# Designing a minibinder for an Oerskovia DUF5680 domain-containing protein

Target sequence: MLADDAYAFLTRARARTYAAGEGKTTAILAGSVQYEFAEGPWLYRDVYYIGNGIFPGIEVVHHDGVPVWSVSYSGDFSSMSEGQADLMLQPALVEHAATTRTHESVDADYGAFRYTCRGEGTRDAFLGREEITADGEVVYWLQYAGGFIG

Starting binder: SGEAQIAAVLIFIHTLIAKKLPPTEEQKEELRELKDEFLDGEIDKDEFAEELFDIMEEVNEDAAEKLKEIYDEIVEDPDLMLEKADEMDEIVEQ

All structures and binding effects here are computer predictions, not measurements.

## Helix 1 and the surrounding face

Binder K20, in helix 1, has no lasting contact with the target. What is the predicted call on K20N: keep, cut, or indifferent?

Indifferent; predicted binding is about flat, so the starting design remains the parent, the best so far. N20 makes no lasting contact either, which probably explains the tolerance, although nearby contacts shift.

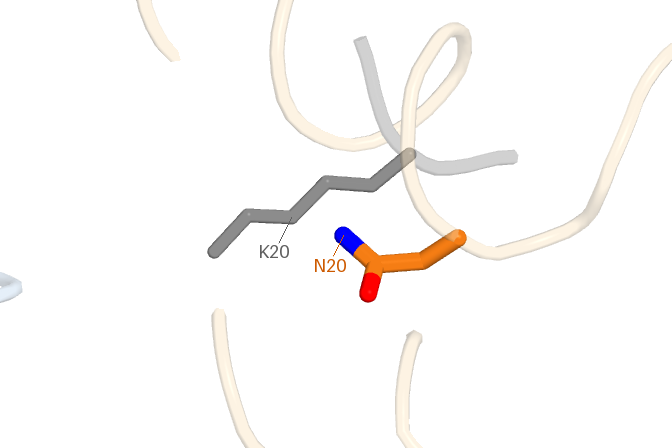
K20N has no target residue close enough to draw; close-ups show old side chains in gray, new ones in orange and target residues in blue. Each close-up shows one of several predicted models, with close polar atoms joined by dashes; the text counts only contacts that most of the models share.

Binder I11 rests against target P91, V94 and E95. In helix 2, binder K35 grazes target A15, A19 and V94, and L39 meets V94. In helix 5, A85 lies on target Q84 and L87. What is the predicted effect of I11M, K35L, L39V and A85G together?

Negative, and the parent stays. The variant cannot be placed reliably on the target. Reshaping several nonpolar contacts may spoil the fit, but no single mutation can be blamed.

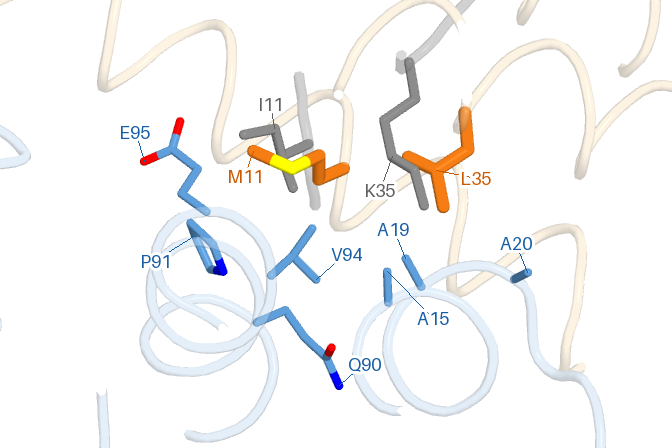
I11M and K35L, with target A15, A19, P91, V94 and E95.

Binder A8 sits against target P91 and Y110. Binder K19 hydrogen-bonds to the target's Y18 backbone and lies along A19 to G21, while M81 contacts target L87, A112 and F113. Does combining A8G, K19R, M81H and K35E, at the grazing lysine, enhance predicted binding?

No, it reduces it, and no dependable binding mode emerges. Glycine tends to destabilize helices and histidine is more polar than methionine, so either could contribute. The parent stays.

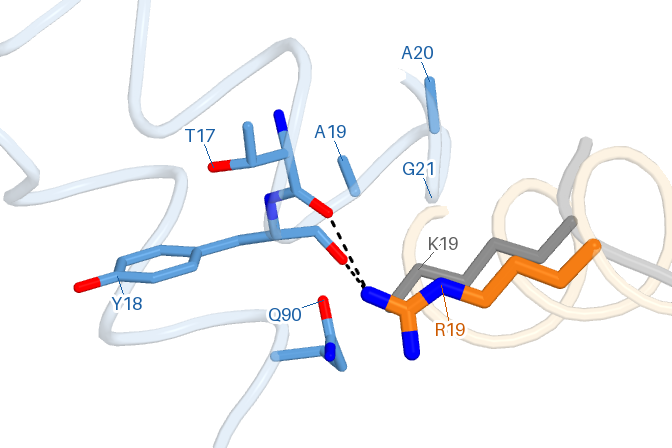
K19R, with target Y18, A19, A20 and G21.

Binder F12 leans on target D86 and L87. Make a prediction for F12D: keep, cut, or indifferent?

Indifferent; modelled binding hardly moves, and F12 stays. D12 still touches target L87. Elsewhere, binder K20 gains a salt bridge with target D86, while binder E93 approaches the like-charged target E82. The ring appears dispensable, perhaps because the new bridge compensates.

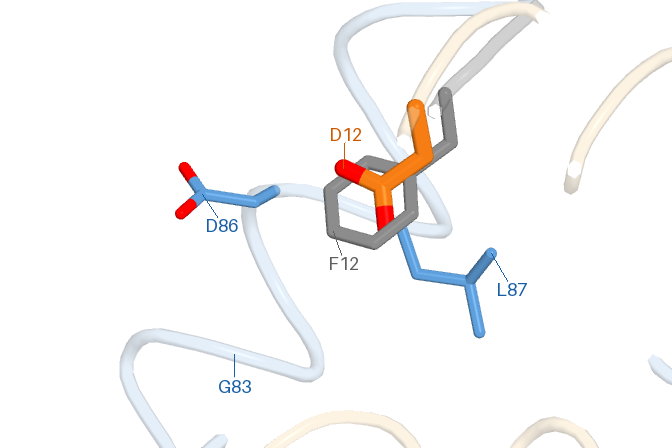
F12D, with target G83, D86 and L87.

## Around the target's Y110 loop

Binder S1 brushes target D109, Y110 and G111, and binder Q5 lies against Y110, G111 and A112. How do S1V and Q5R affect predicted binding?

Negative; the parent stays. The variant's placement is uncertain. Arginine may be too long to sit beside this loop, though valine could also be responsible.

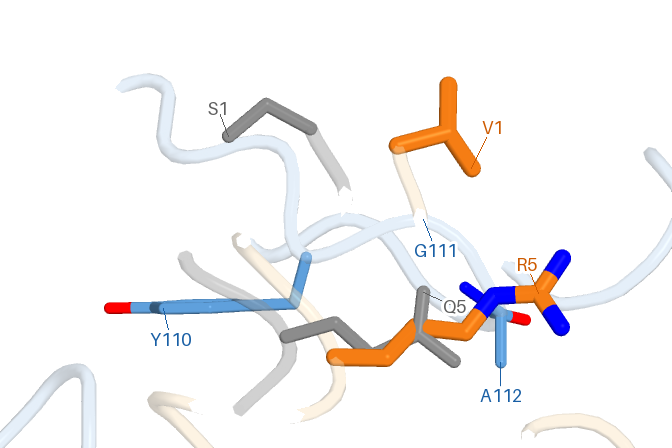
S1V and Q5R, with target Y110, G111 and A112.

Binder R32 forms a salt bridge with target E22 while touching the like-charged R16, and binder L82 contacts target M88. Binder A8 still meets target P91 and Y110, and K35 makes only glancing contact. Does the A8Q, R32N, K35R, L82A variant enhance predicted binding?

No, it reduces it sharply and is dropped. No trustworthy complex is modelled. Crowding at position 8, loss of the salt bridge and a smaller side chain at 82 are all plausible causes.

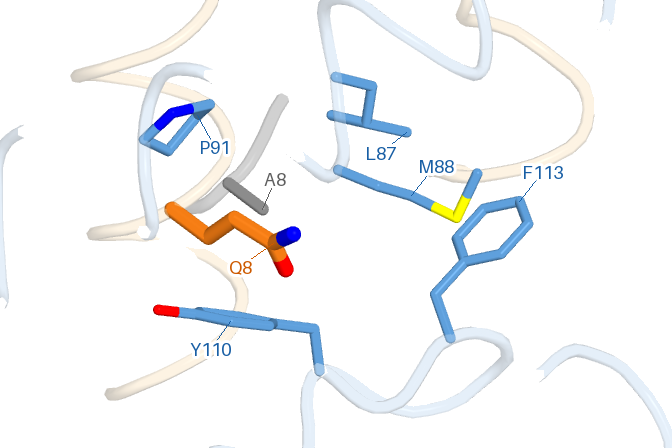
A8Q, with target L87, M88, P91, Y110 and F113.

Binder Q5 still lies against target Y110 to A112. What is the predicted call on Q5A: keep, cut, or indifferent?

Keep; predicted binding improves, and this becomes the parent. A5 only skims target Y110, while binder T15 gains a hydrogen bond to the target's A19 backbone. A small, helix-favoring residue may let helix 1 settle better, even though it touches less itself.

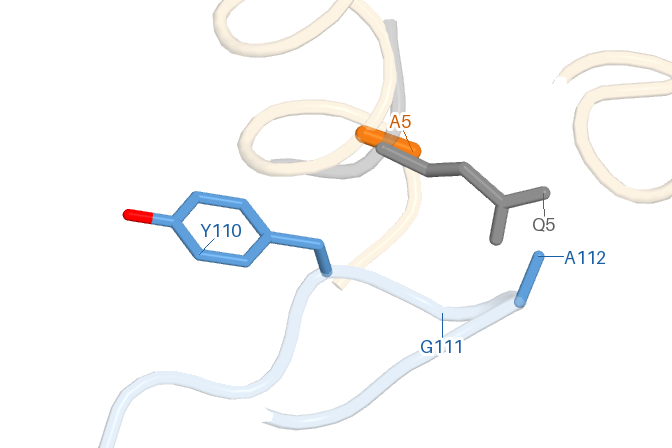
Q5A, with target Y110, G111 and A112.

## The surface around target L87 and P91

Binder F12 contacts target D86 and L87. Binder L82 now nestles against target M88, A112 and F113, with a backbone hydrogen bond to Q84. What is the predicted effect of F12Y with L82Y?

Negative, so the parent stays. Y12 adds contact with target G83. Y82 keeps the hydrogen bond and M88 but trades A112 and F113 for Q84 and A134. Binder D79 gains a hydrogen bond to the target's A112 backbone, yet binder A8 loses Y110, and I11 loses P91 and E95. The added bulk may pry helix 1 away.

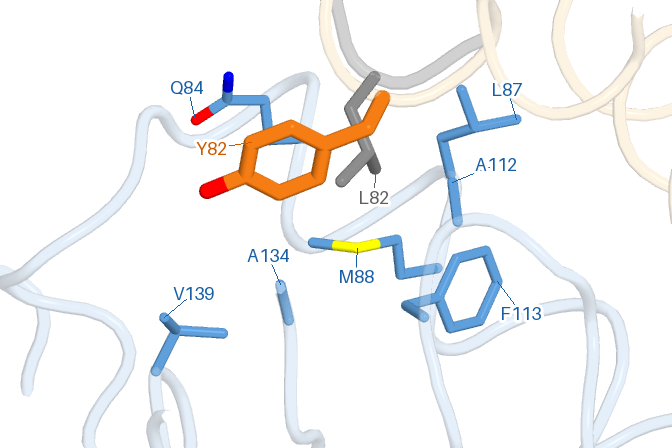
L82Y, with target Q84, M88, A112, F113 and A134.

Binder A5 skims target Y110, L82 sits by M88, A112 and F113, and A85 meets Q84 and L87. Binder D86 hydrogen-bonds to target S81 and the G83 backbone. Do A5G, L82E, A85I and D86E together enhance predicted binding?

No, they reduce it greatly and are dropped. No reliable placement is found. Putting a charge on a nonpolar patch and enlarging a close-fitting alanine are likely costs, though neither is tested alone.

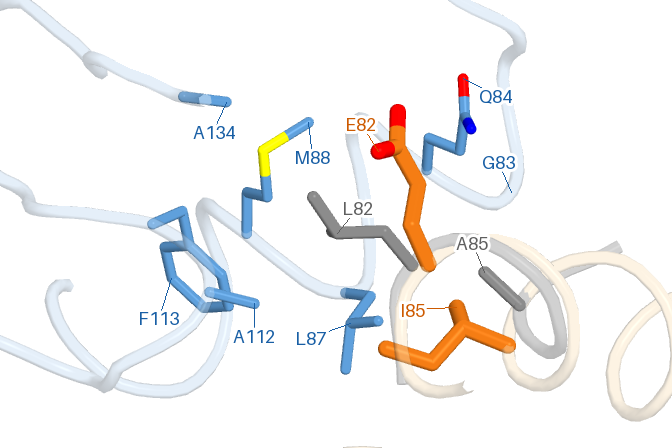
L82E and A85I laid onto the earlier design's pose, with target Q84, L87, M88, A112 and F113.

Binder K35 now hydrogen-bonds to the target's A15 backbone and touches A19, while F12 remains on target D86 and L87. Make a prediction for F12Y with K35T: keep, cut, or indifferent?

Cut; predicted binding worsens. Y12 keeps the same partners, but T35 has no lasting target contact. Threonine is probably too short to replace lysine's hydrogen bond, although tyrosine may share the blame.

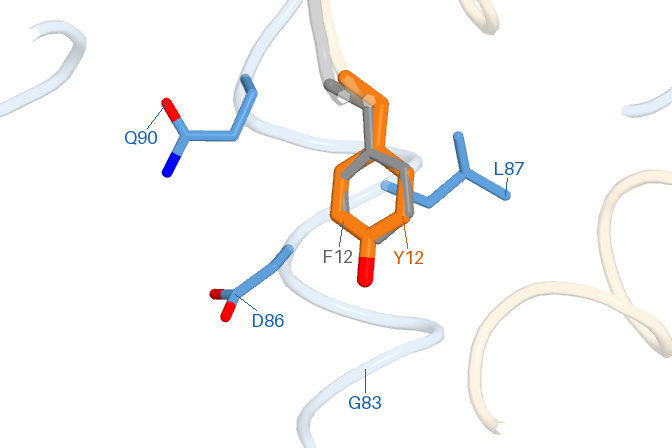
F12Y, with target G83, D86, L87 and Q90.

Binder I11 covers target P91, V94 and E95, beside F12 on D86 and L87. What is the predicted effect of I11K with F12Y?

Negative, and strongly so; the parent stays. The variant has no convincing position on the target. Both earlier Y12 variants still docked, which casts suspicion on lysine: its charge likely suits proline and valine poorly, despite the nearby E95.

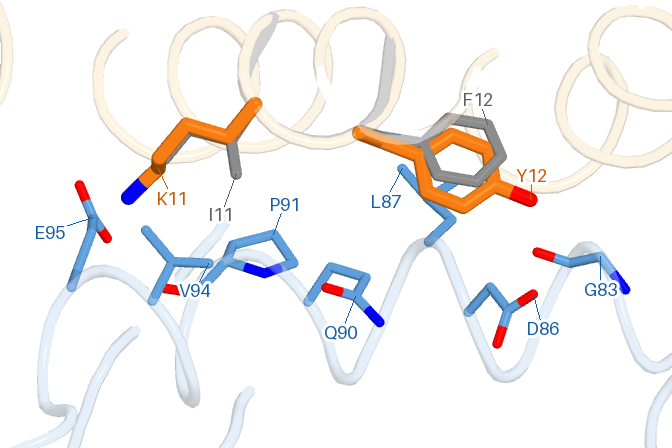
I11K and F12Y laid onto the earlier design's pose, with target D86, L87, P91, V94 and E95.

## Along helix 1 and across to helix 5

Binder A4 only brushes target D109 and Y110, and binder A18 touches target A20. Does the A4K, A18I variant enhance predicted binding?

Yes, it enhances it greatly and becomes the parent. K4 forms a salt bridge with target E95 and lies against Y110. I18 reaches target E22, and binder T15 picks up A20. Longer side chains seem to extend the grip at both ends of helix 1, though their shares cannot be separated.

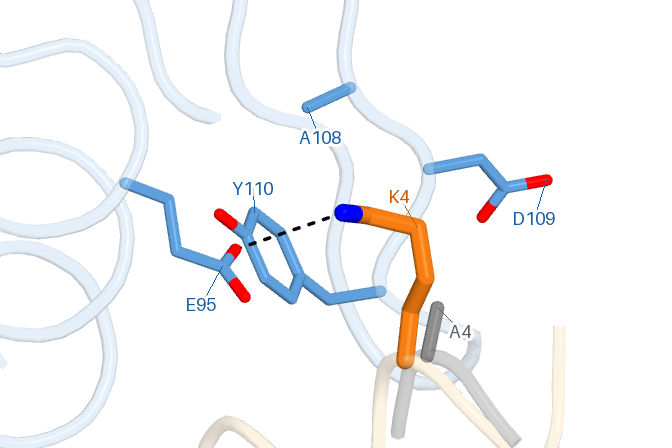
A4K, with target E95, D109 and Y110.

Binder T15 hydrogen-bonds to the target's A19 backbone and touches A19, A20 and Q90. Binder K19 rests on target G21, while L80 and E93 make no lasting contact. What is the predicted call on T15N, K19Q, L80I and E93S: keep, cut, or indifferent?

Keep; predicted binding improves, and all four carry forward. N15 retains the backbone bond and adds a hydrogen bond to target Q90. Q19 stays on G21, I80 and S93 remain off the interface, and binder L82 gains target L87. Asparagine's amide, which both donates and accepts hydrogen bonds, is a plausible but unisolated contributor.

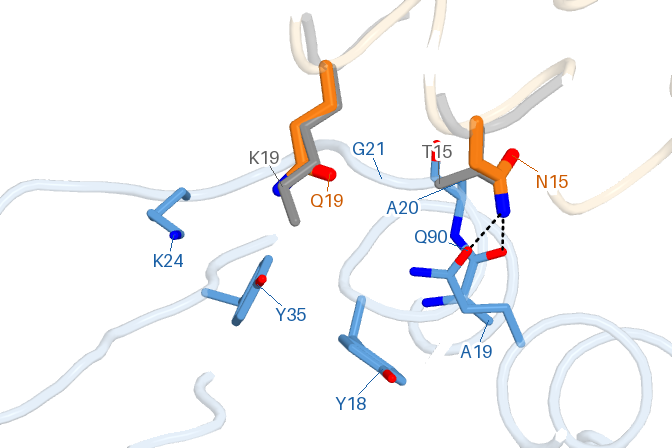
T15N and K19Q, with target A19, A20, G21 and Q90.

Binder K4 pairs with target E95 and touches D109 and Y110. Binder A8 tucks against target P91, Y110 and F113, while P78 grazes A112 and E83 grazes Q84. What is the predicted effect of K4E, A8K, P78F and E83D?

Negative, by a wide margin; the parent stays. No dependable complex emerges. E4 would face acidic target residues, and K8 would push a long, charged chain into a tight nonpolar site. Either could account for the loss.

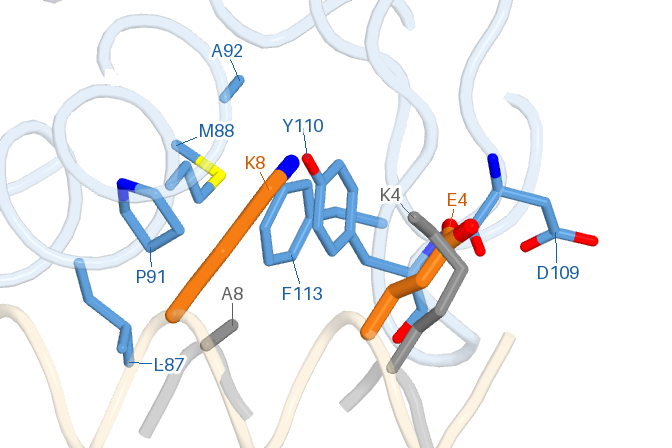
K4E and A8K laid onto the earlier design's pose, with target P91, D109, Y110 and F113.

Binder D86 hydrogen-bonds to target S81. Does D86N enhance predicted binding?

No, it reduces it, and D86 stays. N86 keeps that hydrogen bond, so the contacts do not explain the loss. The negative charge itself may matter.

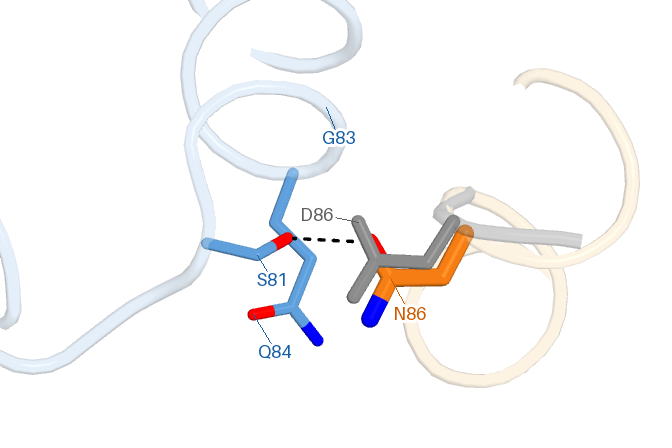
D86N, with target S81, G83 and Q84.

## What this target wants

The best design carries A4K, Q5A, T15N, A18I, K19Q, L80I and E93S. It is predicted to bind far better than the start, with a confidently modelled interface.

Final binder: SGEKAIAAVLIFIHNLIIQKLPPTEEQKEELRELKDEFLDGEIDKDEFAEELFDIMEEVNEDAAEKLKEIYDEIVEDPDIMLEKADEMDEIVSQ

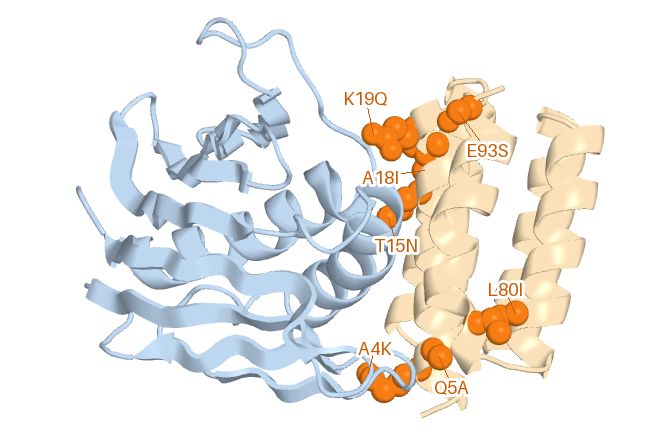
The final complex, with the target pale blue, the binder pale orange and side chains that differ from the start as orange spheres.

The predictions favor a nonpolar center: binder A8 against target P91, Y110 and F113, I11 on P91 and V94, L39 on V94, and M81, L82 and A85 around target L87 and M88. Binder position 5 does best with alanine, while position 12 accepts aspartate as well as phenylalanine.

Around that center, they favor binder K4 opposite target E95, N15 bonding to A19 and Q90, I18 and R32 beside E22, and aspartate at 86 by S81.

They disfavor asparagine at binder position 86. Variants with charges at 8, 11 or 82, an acid at 4, tyrosine at 12, a replacement for K35 or glycine in the contacting helices also fare worse, although each of those warnings rests on mutations made in combination.